# Mutating a minibinder against a halobacterial HTH iclR-type protein

The target is an HTH iclR-type domain-containing protein from Halobacteria.

Target sequence: MAIDIDQFDERSPEELAELSNPEQVLKFLYKNRDRAWKAREIANRTGINENSIHSVLSRLEERELVRHKGPYWAITDETSRLRQAYDTHRVTQLFDGLYGEEDRDEWIQASEQANE

Starting binder sequence: SRRRRRRRALRRRLRVLRREFRDLAQRYNQDERTGGASEETLNAMFLILLSIKFEMEDIREELA

This is the structural model for those sequences.
């Protein structure tokens, strides 16, 4: 997903990686939703800096996308909240990104096969 | 080579997933707009879409 050029110019590589951290945590917790995880375990599995993981989890909790009990975090059990968080944002954008790449790759492969 | 065969397999899988995502996303959007499906059905369709999205992301990252 592209970012604003001002964000690119003003930020370090570490800060740019942080723009995707909430999505990485949600993906991890969703894929492993039969368990609850401690924050350090989430950081280790996602590659997110331990200094950032608690703020990421807290922001997700404020949006009610994750649940927190004692030291453990889990994905929300309310599918409608995940649906609302993704529905307004991502279905159309995913299509746009996939469309461009798919067409190019297919064209290149067809050309290589035809030239053999 | 084994690496070349794996990359071809991943590209084929990605094409299948893109088509499945598009088809299901179109049905999801139609049903949500018209009220043609229950919330339970929309939630089930959404979870399938989300799982496909995550698999496509994993494949694209491996191919990058």
């Amino acid at each position: 997903m592209a970012i604003d050029i001002d964000q690119f110019d003003e930020r370090s590589p570490e800060e740019l990686a942080e723009l995707s951290n909430p999505e990485q945590v949600l993906k991890f917790l969703y894929k492993n939703r039969d368990r609850a995880w401690k924050a350090r375990e989430i950081a280790n599995r996602t590659g997110i800096n331990e200094n950032s993981i608690h703020s990421v989890l807290s922001r997700l909790e404020e949006r009610e996308l994750v649940r927190h009990k004692g030291p453990y975090w889990a994905i929300t059990d309310e599918t409608s909240r995940l649906r609302q968080a993704y529905d307004t944002h991502r279905v159309t954008q995913l299509f746009d990104g996939l469309y461009g790449e798919e067409d190019r790759d297919e064209w290149i492969q067809a050309s290589e096969q035809a030239n053999e | 080579s084994r690496r070349r065969r794996r990359r071809r397999a991943l590209r084929r899988r990605l094409r299948v997933l893109r088509r499945e995502f598009r088809d299901l996303a179109q049905r999801y959007n139609q049903d949500e707009r018209t009220g043609g499906a229950s919330e339970e059905t929309l939630n089930a369709m959404f979870l399938i879409l989300l799982s496909i999205k995550f698999e496509m992301e994993d494949i694209r990252e491996e191919l990058a």

Every structure and outcome here is computed, and none has been confirmed by experiment.

## Variant 1: N43Q, F46W and R60I

All three mutations fall on the binder's helix 2. Asn43 rests on target Thr79 and hydrogen-bonds to target Arg83, Phe46 lies against target Leu82, Arg83 and Tyr86, and Arg60 grazes target Leu98.

According to the model, the combination likely diminishes binding greatly, so the starting sequence remains the working design. No reliable binding position emerges. Enlarging two closely fitted side chains may crowd the surface around target Arg83.

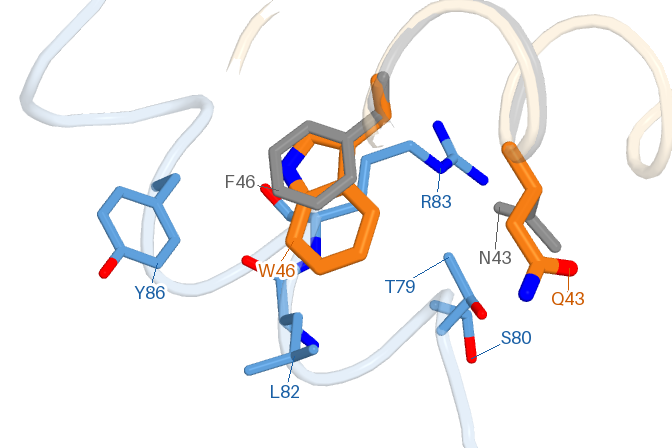
F46W and N43Q on the earlier design's pose, with old side chains gray, new ones orange, and target residues, including Thr79, Arg83 and Tyr86, blue. The close-ups each come from a single predicted structure, whose polar contacts are dashed; the discussion ignores those that don't recur across predictions.

## Variant 2: S51D and F54Y

On helix 2, Ser51 just reaches target Tyr30, while Phe54 sits against target Lys27 and Tyr30.

With this pair, the binder is predicted to end up binding far better, and both mutations enter the working design. The binder shifts, and Asp51 contacts and hydrogen-bonds to target Tyr30. Tyr54 keeps the ring's old partners, adds target Lys31 and hydrogen-bonds to target Tyr86. The gain plausibly comes from pairing with two target tyrosines without giving up aromatic packing, though neither mutation can be credited alone.

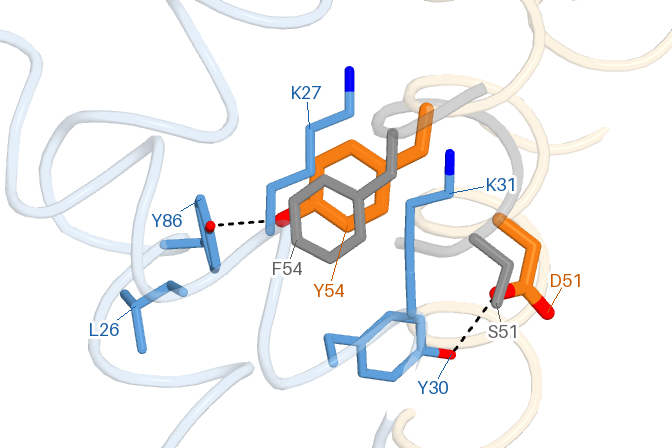
F54Y and S51D beside target Lys27, Tyr30, Lys31 and Tyr86.

## Variant 3: R15H, E39L and Y54W

Arg15, on helix 1, has no stable partner. On helix 2, Glu39 forms a salt bridge with target Arg83, and Tyr54 contacts target Lys27, Tyr30 and Lys31 while hydrogen-bonding to target Tyr86.

Predicted affinity falls sharply relative to the working design, which is kept. In a shifted pose, His15 brushes target Trp107 and Ser111, and Leu39 hardly reaches target Arg83. Trp54 retains the packing but not the hydrogen bond, and binder Asp51 loses its bond to target Tyr30. These polar losses probably outweigh a new salt bridge from binder Lys53 to target Glu23.

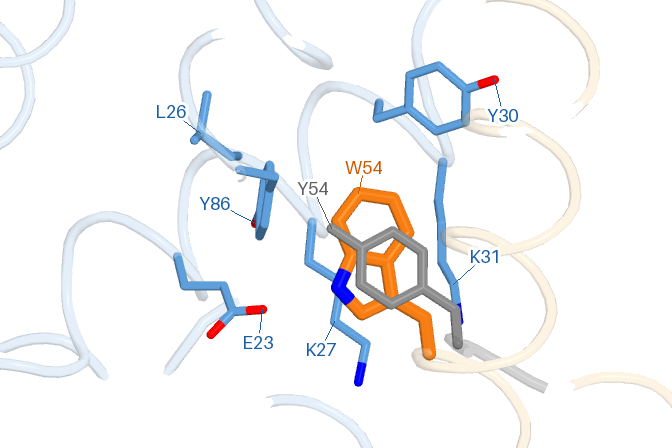
Y54W among target Lys27, Tyr30, Lys31 and Tyr86.

## Variant 4: L49I and E57A

Both positions belong to helix 2, where Leu49 grazes target Phe95 and Glu57 pairs with the opposite charge of target Lys27.

This form is expected to grip the target less tightly and is set aside. The binder moves, leaving Ile49 without a lasting contact and Ala57 against target Leu19. A methyl group may offer too little surface to repay the lost salt bridge, although the branched isoleucine could also contribute.

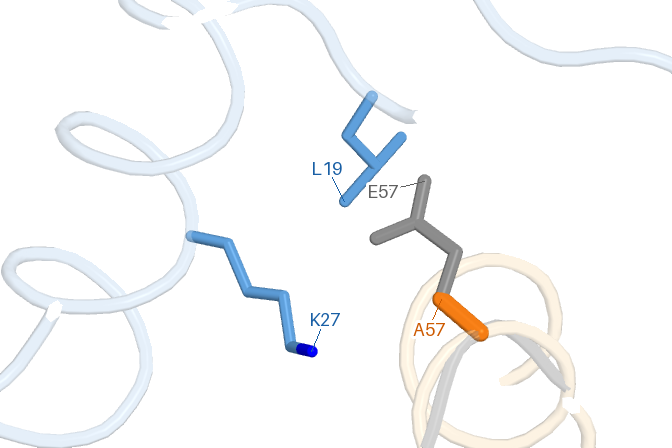
E57A with target Leu19 and Lys27, the old binder overlaid on the new pose.

## Variant 5: F46R, K53R and R60E

Along helix 2, Phe46 nestles among target Leu82, Arg83 and Tyr86. Lys53 lightly touches target Leu94 and Leu98, and Arg60 just reaches target Glu102.

Against the target, this form is computed to perform far worse than the working design, and it is dropped. The model cannot place it with confidence. A likely liability is Arg46, which would put a positive charge beside target Arg83 where an aromatic ring had been.

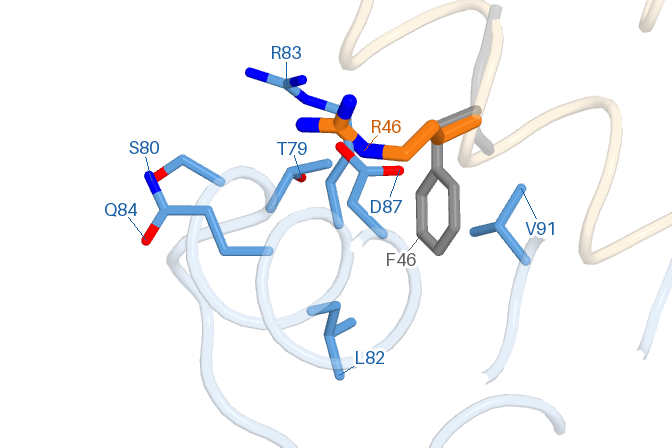
F46R on the earlier design's pose, near target Leu82, Arg83 and Asp87.

## Variant 6: R22K and L42M

Arg22, on helix 1, makes no persistent contact, while Leu42, on helix 2, leans on target Arg83.

The model suggests that these mutations likely leave binding about unchanged, and neither is kept. Lys22 stays free, Met42 only skims target Arg83, and binder Glu39 loses its salt bridge to that arginine. Both exchanges preserve the side chain's character, and the weakened contacts appear to matter little here.

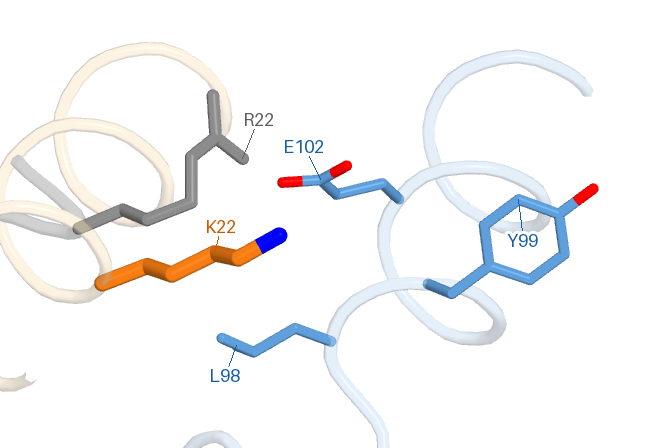
R22K with target Leu98, Tyr99 and Glu102.

## Variant 7: R22L, L42R and L50Q

Arg22 on helix 1 lacks a steady partner. On helix 2, Leu42 meets target Arg83, and Leu50 lies against target Tyr30 and Tyr86.

With these mutations, the binder ends up binding far worse in the prediction, and the working design stands. There is no dependable pose to inspect. Gln50 would bring a polar amide to a site lined by aromatic rings, and Arg42 could repel target Arg83; either might account for the loss.

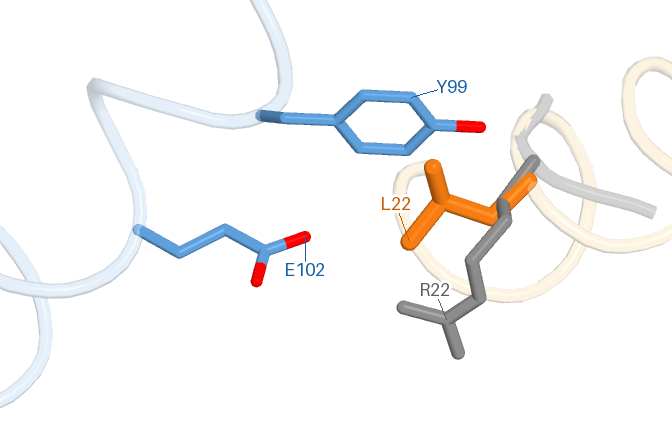
R22L on the earlier design's pose, with target Tyr99 and Glu102.

## Variant 8: F21Y and N29Q

On helix 1, Phe21 covers target Leu94, Phe95 and Leu98, and Asn29 brushes target Phe95.

Modelled affinity roughly matches that of the working design, which is retained. Tyr21 keeps only target Phe95, Gln29 grazes target Thr92, and binder Arg22 now also rests on target Phe95. Contact with this hydrophobic patch seems to be redistributed without net gain.

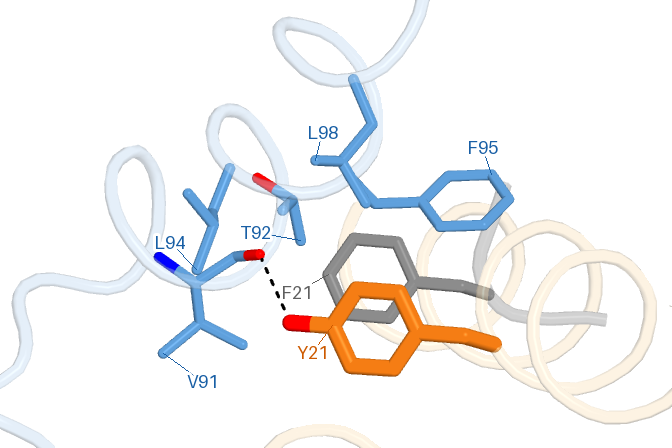
F21Y near target Leu94, Phe95 and Leu98.

## Variant 9: R18K and A25V

Also on helix 1, Arg18 makes glancing contact with target Glu101 and Glu102, and Ala25 sits on target Phe95.

This form is predicted to grip the target about as tightly and is not carried forward. Lys18 just reaches target Asp103, and Val25 lies on target Thr92. Binder Tyr28 and Arg60 pick up target Val91 and Leu98, respectively. This face of helix 1 apparently accommodates modest changes in shape.

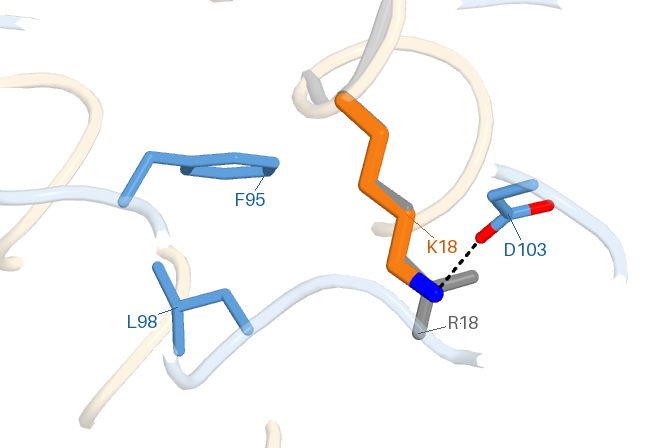
R18K with target Phe95, Leu98 and Asp103, the old binder overlaid on the new pose.

## Variant 10: E32K, K53M and E57Y

Glu32, on helix 1, lies near the like charge of target Asp87. On helix 2, Lys53 skims target Leu94 and Leu98, and Glu57 forms a salt bridge with target Lys27.

In the model, this form performs better against the target than the working design, and all three mutations are adopted. The binder repositions so that Lys32 forms a salt bridge with target Asp87 and Met53 lies along target Tyr86 and Arg90. Tyr57 rests on target Leu19 and hydrogen-bonds to target Arg90 and the backbone of target Ala17. Binder Arg60 also engages target Leu16. Relief of charge repulsion and broader packing may both contribute.

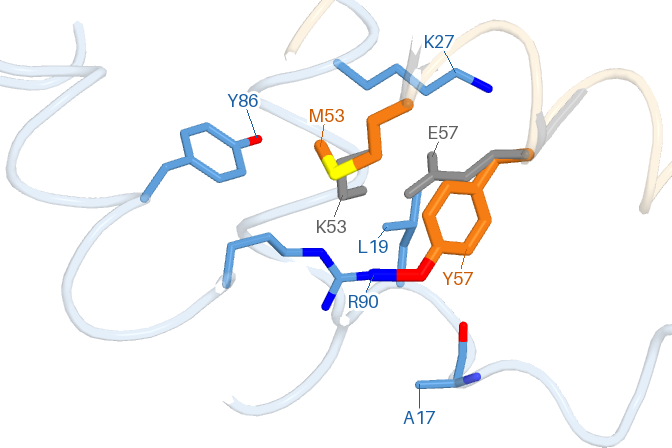
E57Y and K53M with target Ala17, Leu19, Tyr86 and Arg90, the old binder overlaid on the new pose.

## Variant 11: A25Y, L42Y and R60W

Ala25 on helix 1 now has no regular partner. On helix 2, Leu42 touches target Arg83, while Arg60 rests on target Pro13 and Leu16 and hydrogen-bonds to the target backbone at Leu16 and Ala17.

By the model's account, this set likely diminishes binding, and it is discarded. Tyr25 contacts target Phe95 and Asp96, hydrogen-bonding to the latter. Tyr42 stays on target Arg83, and Trp60 keeps only its packing against target Leu16. The pose changes, and accommodating three bulky rings may cost more than their contacts return.

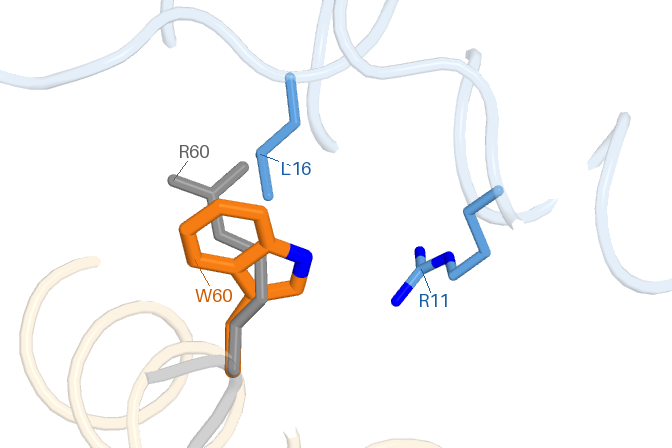
R60W with target Arg11 and Leu16, the old binder overlaid on the new pose.

## Variant 12: R22Y and L42G

Arg22 on helix 1 grazes target Tyr99, and Leu42 on helix 2 rests on target Arg83.

As for this pair, the binder is expected to bind about as well as before, and the working design is unchanged. Tyr22 finds no stable partner, and Gly42 scarcely meets target Arg83. As the binder shifts, its Glu39 trades the salt bridge for a hydrogen bond to target Ser80, while its Tyr28 bonds to target Arg83. The leucine seems dispensable, perhaps because its neighbours compensate.

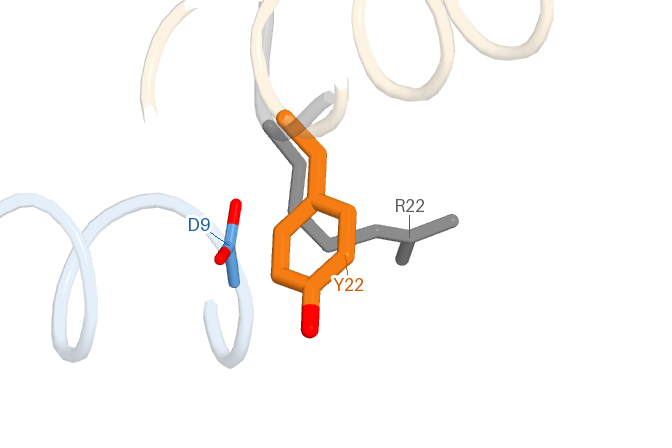
R22Y with target Asp9, the old binder overlaid on the new pose.

## Variant 13: N29W and Y54W

Asn29 on helix 1 has no lasting contact. Tyr54 on helix 2 lies against target Lys27 and Tyr30 and hydrogen-bonds to target Tyr86.

Computed affinity drops far below that of the working design, so neither mutation is kept. In the altered pose, Trp29 brushes target Val91 and Thr92, and Trp54 covers target Leu26, Lys27 and Tyr30. As in variant 3, the bond to target Tyr86 disappears along with that from binder Asp51 to target Tyr30. The repetition implicates Y54W, although it is not tested alone.

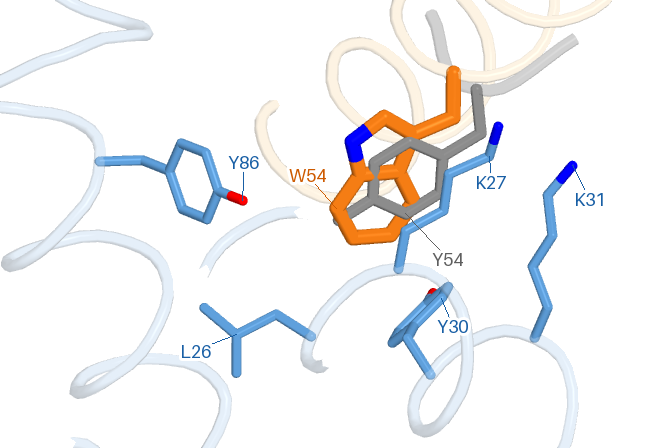
Y54W beside target Leu26, Lys27, Tyr30 and Tyr86.

## Variant 14: Y28F, L42I and F46L

Tyr28 on helix 1 contacts target Arg83 and Asp87 and hydrogen-bonds to the aspartate. On helix 2, Leu42 meets target Arg83, and Phe46 spans target Leu82, Arg83 and Tyr86.

This form is modelled as gripping the target much less tightly and is rejected. Phe28 has no steady contact, Ile42 hardly reaches target Arg83, and Leu46 retains only that arginine. The binder shifts, and its Lys32 loses the salt bridge to target Asp87. Removing a hydroxyl and an aromatic ring together probably loosens this whole region.

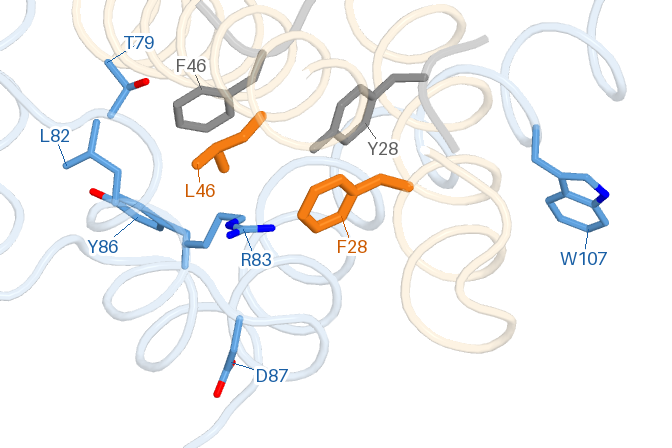
F46L and Y28F with target Leu82, Arg83, Tyr86 and Asp87.

## Variant 15: N29W, K32R and D58S

On helix 1, Asn29 has no steady partner and Lys32 pairs with target Asp87. On helix 2, Asp58 forms salt bridges with target Lys27 and Lys31.

This form is predicted to perform far worse than the working design, which stays in place. The pose changes, with Trp29 on target Thr88 and Arg32 near the like charge of target Arg83. Ser58 manages only a hydrogen bond to target Lys31, and binder Tyr28 loses its bond to target Asp87. Poorer charge matching on both helices is a plausible cause.

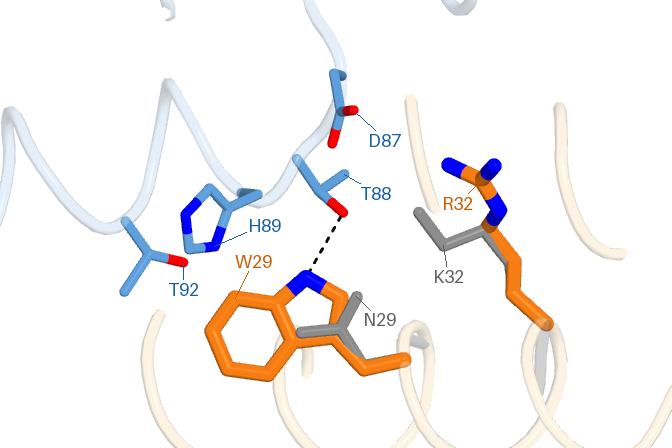
N29W and K32R with target Asp87, Thr88 and Thr92, the old binder overlaid on the new pose.

## Variant 16: R22Y, Y28N and M53A

On helix 1, Arg22 skims target Tyr99, while Tyr28 lies on target Arg83 and hydrogen-bonds to target Asp87. Met53 on helix 2 contacts target Tyr86 and Arg90.

The model indicates that these mutations likely weaken binding severely, and none is retained. No trustworthy complex is obtained. Since R22Y is tolerated in variant 12, suspicion falls on the shorter side chains at binder positions 28 and 53, which may no longer reach their partners.

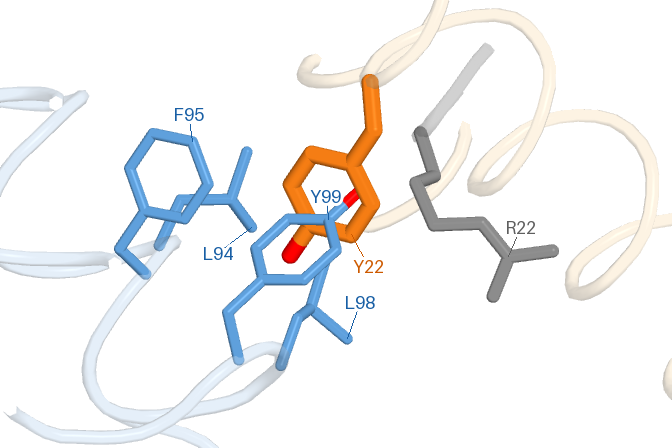
R22Y on the earlier design's pose, near target Phe95, Leu98 and Tyr99.

## Variant 17: E40A, I52K and R60A

On helix 2, neither Glu40 nor Ile52 makes a persistent contact. Arg60 touches target Pro13 and Leu16 and hydrogen-bonds to the target backbone at Leu16 and Ala17.

With this set, the binder is computed to end up binding better, and all three mutations join the working design. Ala40 and Lys52 remain without partners, but the pose shifts. Binder Ala60 and Leu14 settle on target Phe95 and Tyr99, and binder Arg18 gains target Phe95. Meanwhile, binder Tyr28 and Lys32 give up their bonds to target Asp87. A small residue at position 60 may let the target's aromatic rings approach both helices, though indirect effects of the other two mutations cannot be excluded.

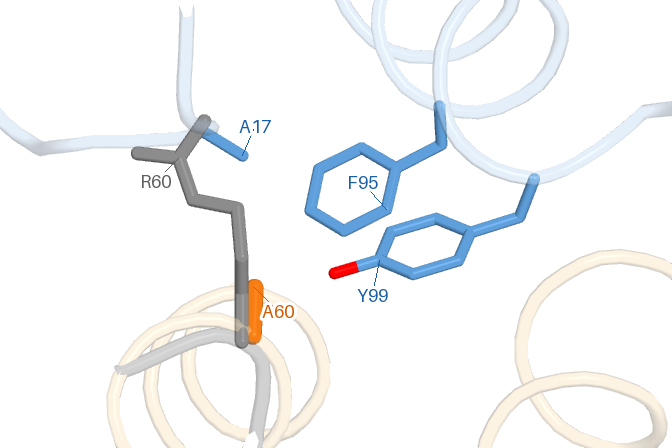
R60A with target Ala17, Phe95 and Tyr99, the old binder overlaid on the new pose.

## Variant 18: R8Q, Y28Q and Y54E

On helix 1, Arg8 grazes target Glu116, and Tyr28 hydrogen-bonds to target Arg83. Tyr54 on helix 2 fits among target Lys27, Tyr30, Lys31 and Tyr86, hydrogen-bonding to the last.

Predicted affinity decreases steeply relative to the working design, and the variant is dropped. Gln8 has no stable contact, and Gln28 only brushes target Arg83. Glu54 still touches both target lysines but neither tyrosine, suggesting that a complementary charge cannot replace the ring and its hydroxyl. Binder Lys32 also comes near target Arg83, which may add repulsion.

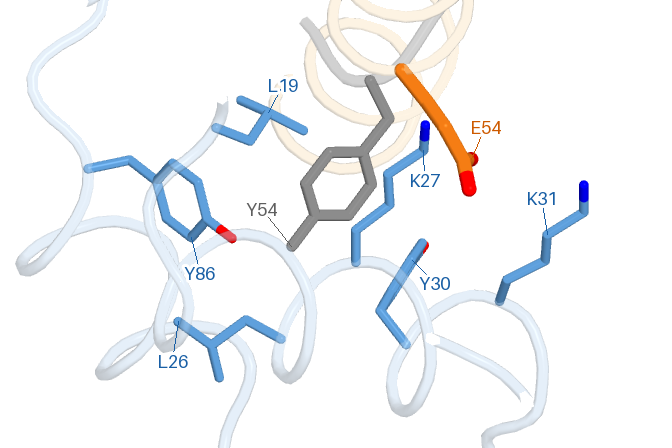
Y54E among target Lys27, Tyr30, Lys31 and Tyr86.

## The resulting design

The best design is variant 17, which carries E32K, E40A, S51D, I52K, K53M, F54Y, E57Y and R60A. It is predicted to bind far better than the starting binder, and its interface is modelled with confidence.

Final sequence: SRRRRRRRALRRRLRVLRREFRDLAQRYNQDKRTGGASEATLNAMFLILLDKMYEMYDIAEELA

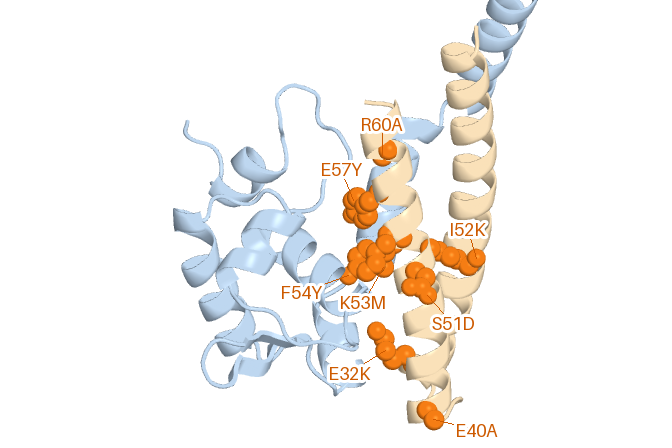
The whole final complex, with the target pale blue, the binder pale orange and the side chains that differ from the start as orange spheres.

## What the target wants from a binder

The predictions favor an aromatic and hydrophobic face on helix 2. Binder Phe46, Leu47, Leu50, Met53 and Tyr54 together cover target Tyr30, Tyr86 and their surroundings. Tyrosine appears best suited to position 54, where it combines packing with a hydrogen bond to target Tyr86. Farther along, the favored design has a large ring at 57, against target Leu19, Leu94 and Phe95. A small residue at 60 shares target Phe95 and Tyr99 with binder Leu14 and Arg18.

Around this core, the predictions favor matched polar partners: binder Tyr28, Glu39 and Asn43 for target Arg83, and binder Asp58 for target Lys27. Binder positions 22 and 42 tolerate some variety, as do 18, 21, 25 and 29 when the change is conservative.

The predictions argue against replacing binder Phe46, putting tryptophan or glutamate at 54, making 50 polar, trimming Tyr28 or Met53, and removing the charge at 58. Each of these appears only in variants predicted to bind far worse, but always alongside other mutations, so its individual cost remains an inference.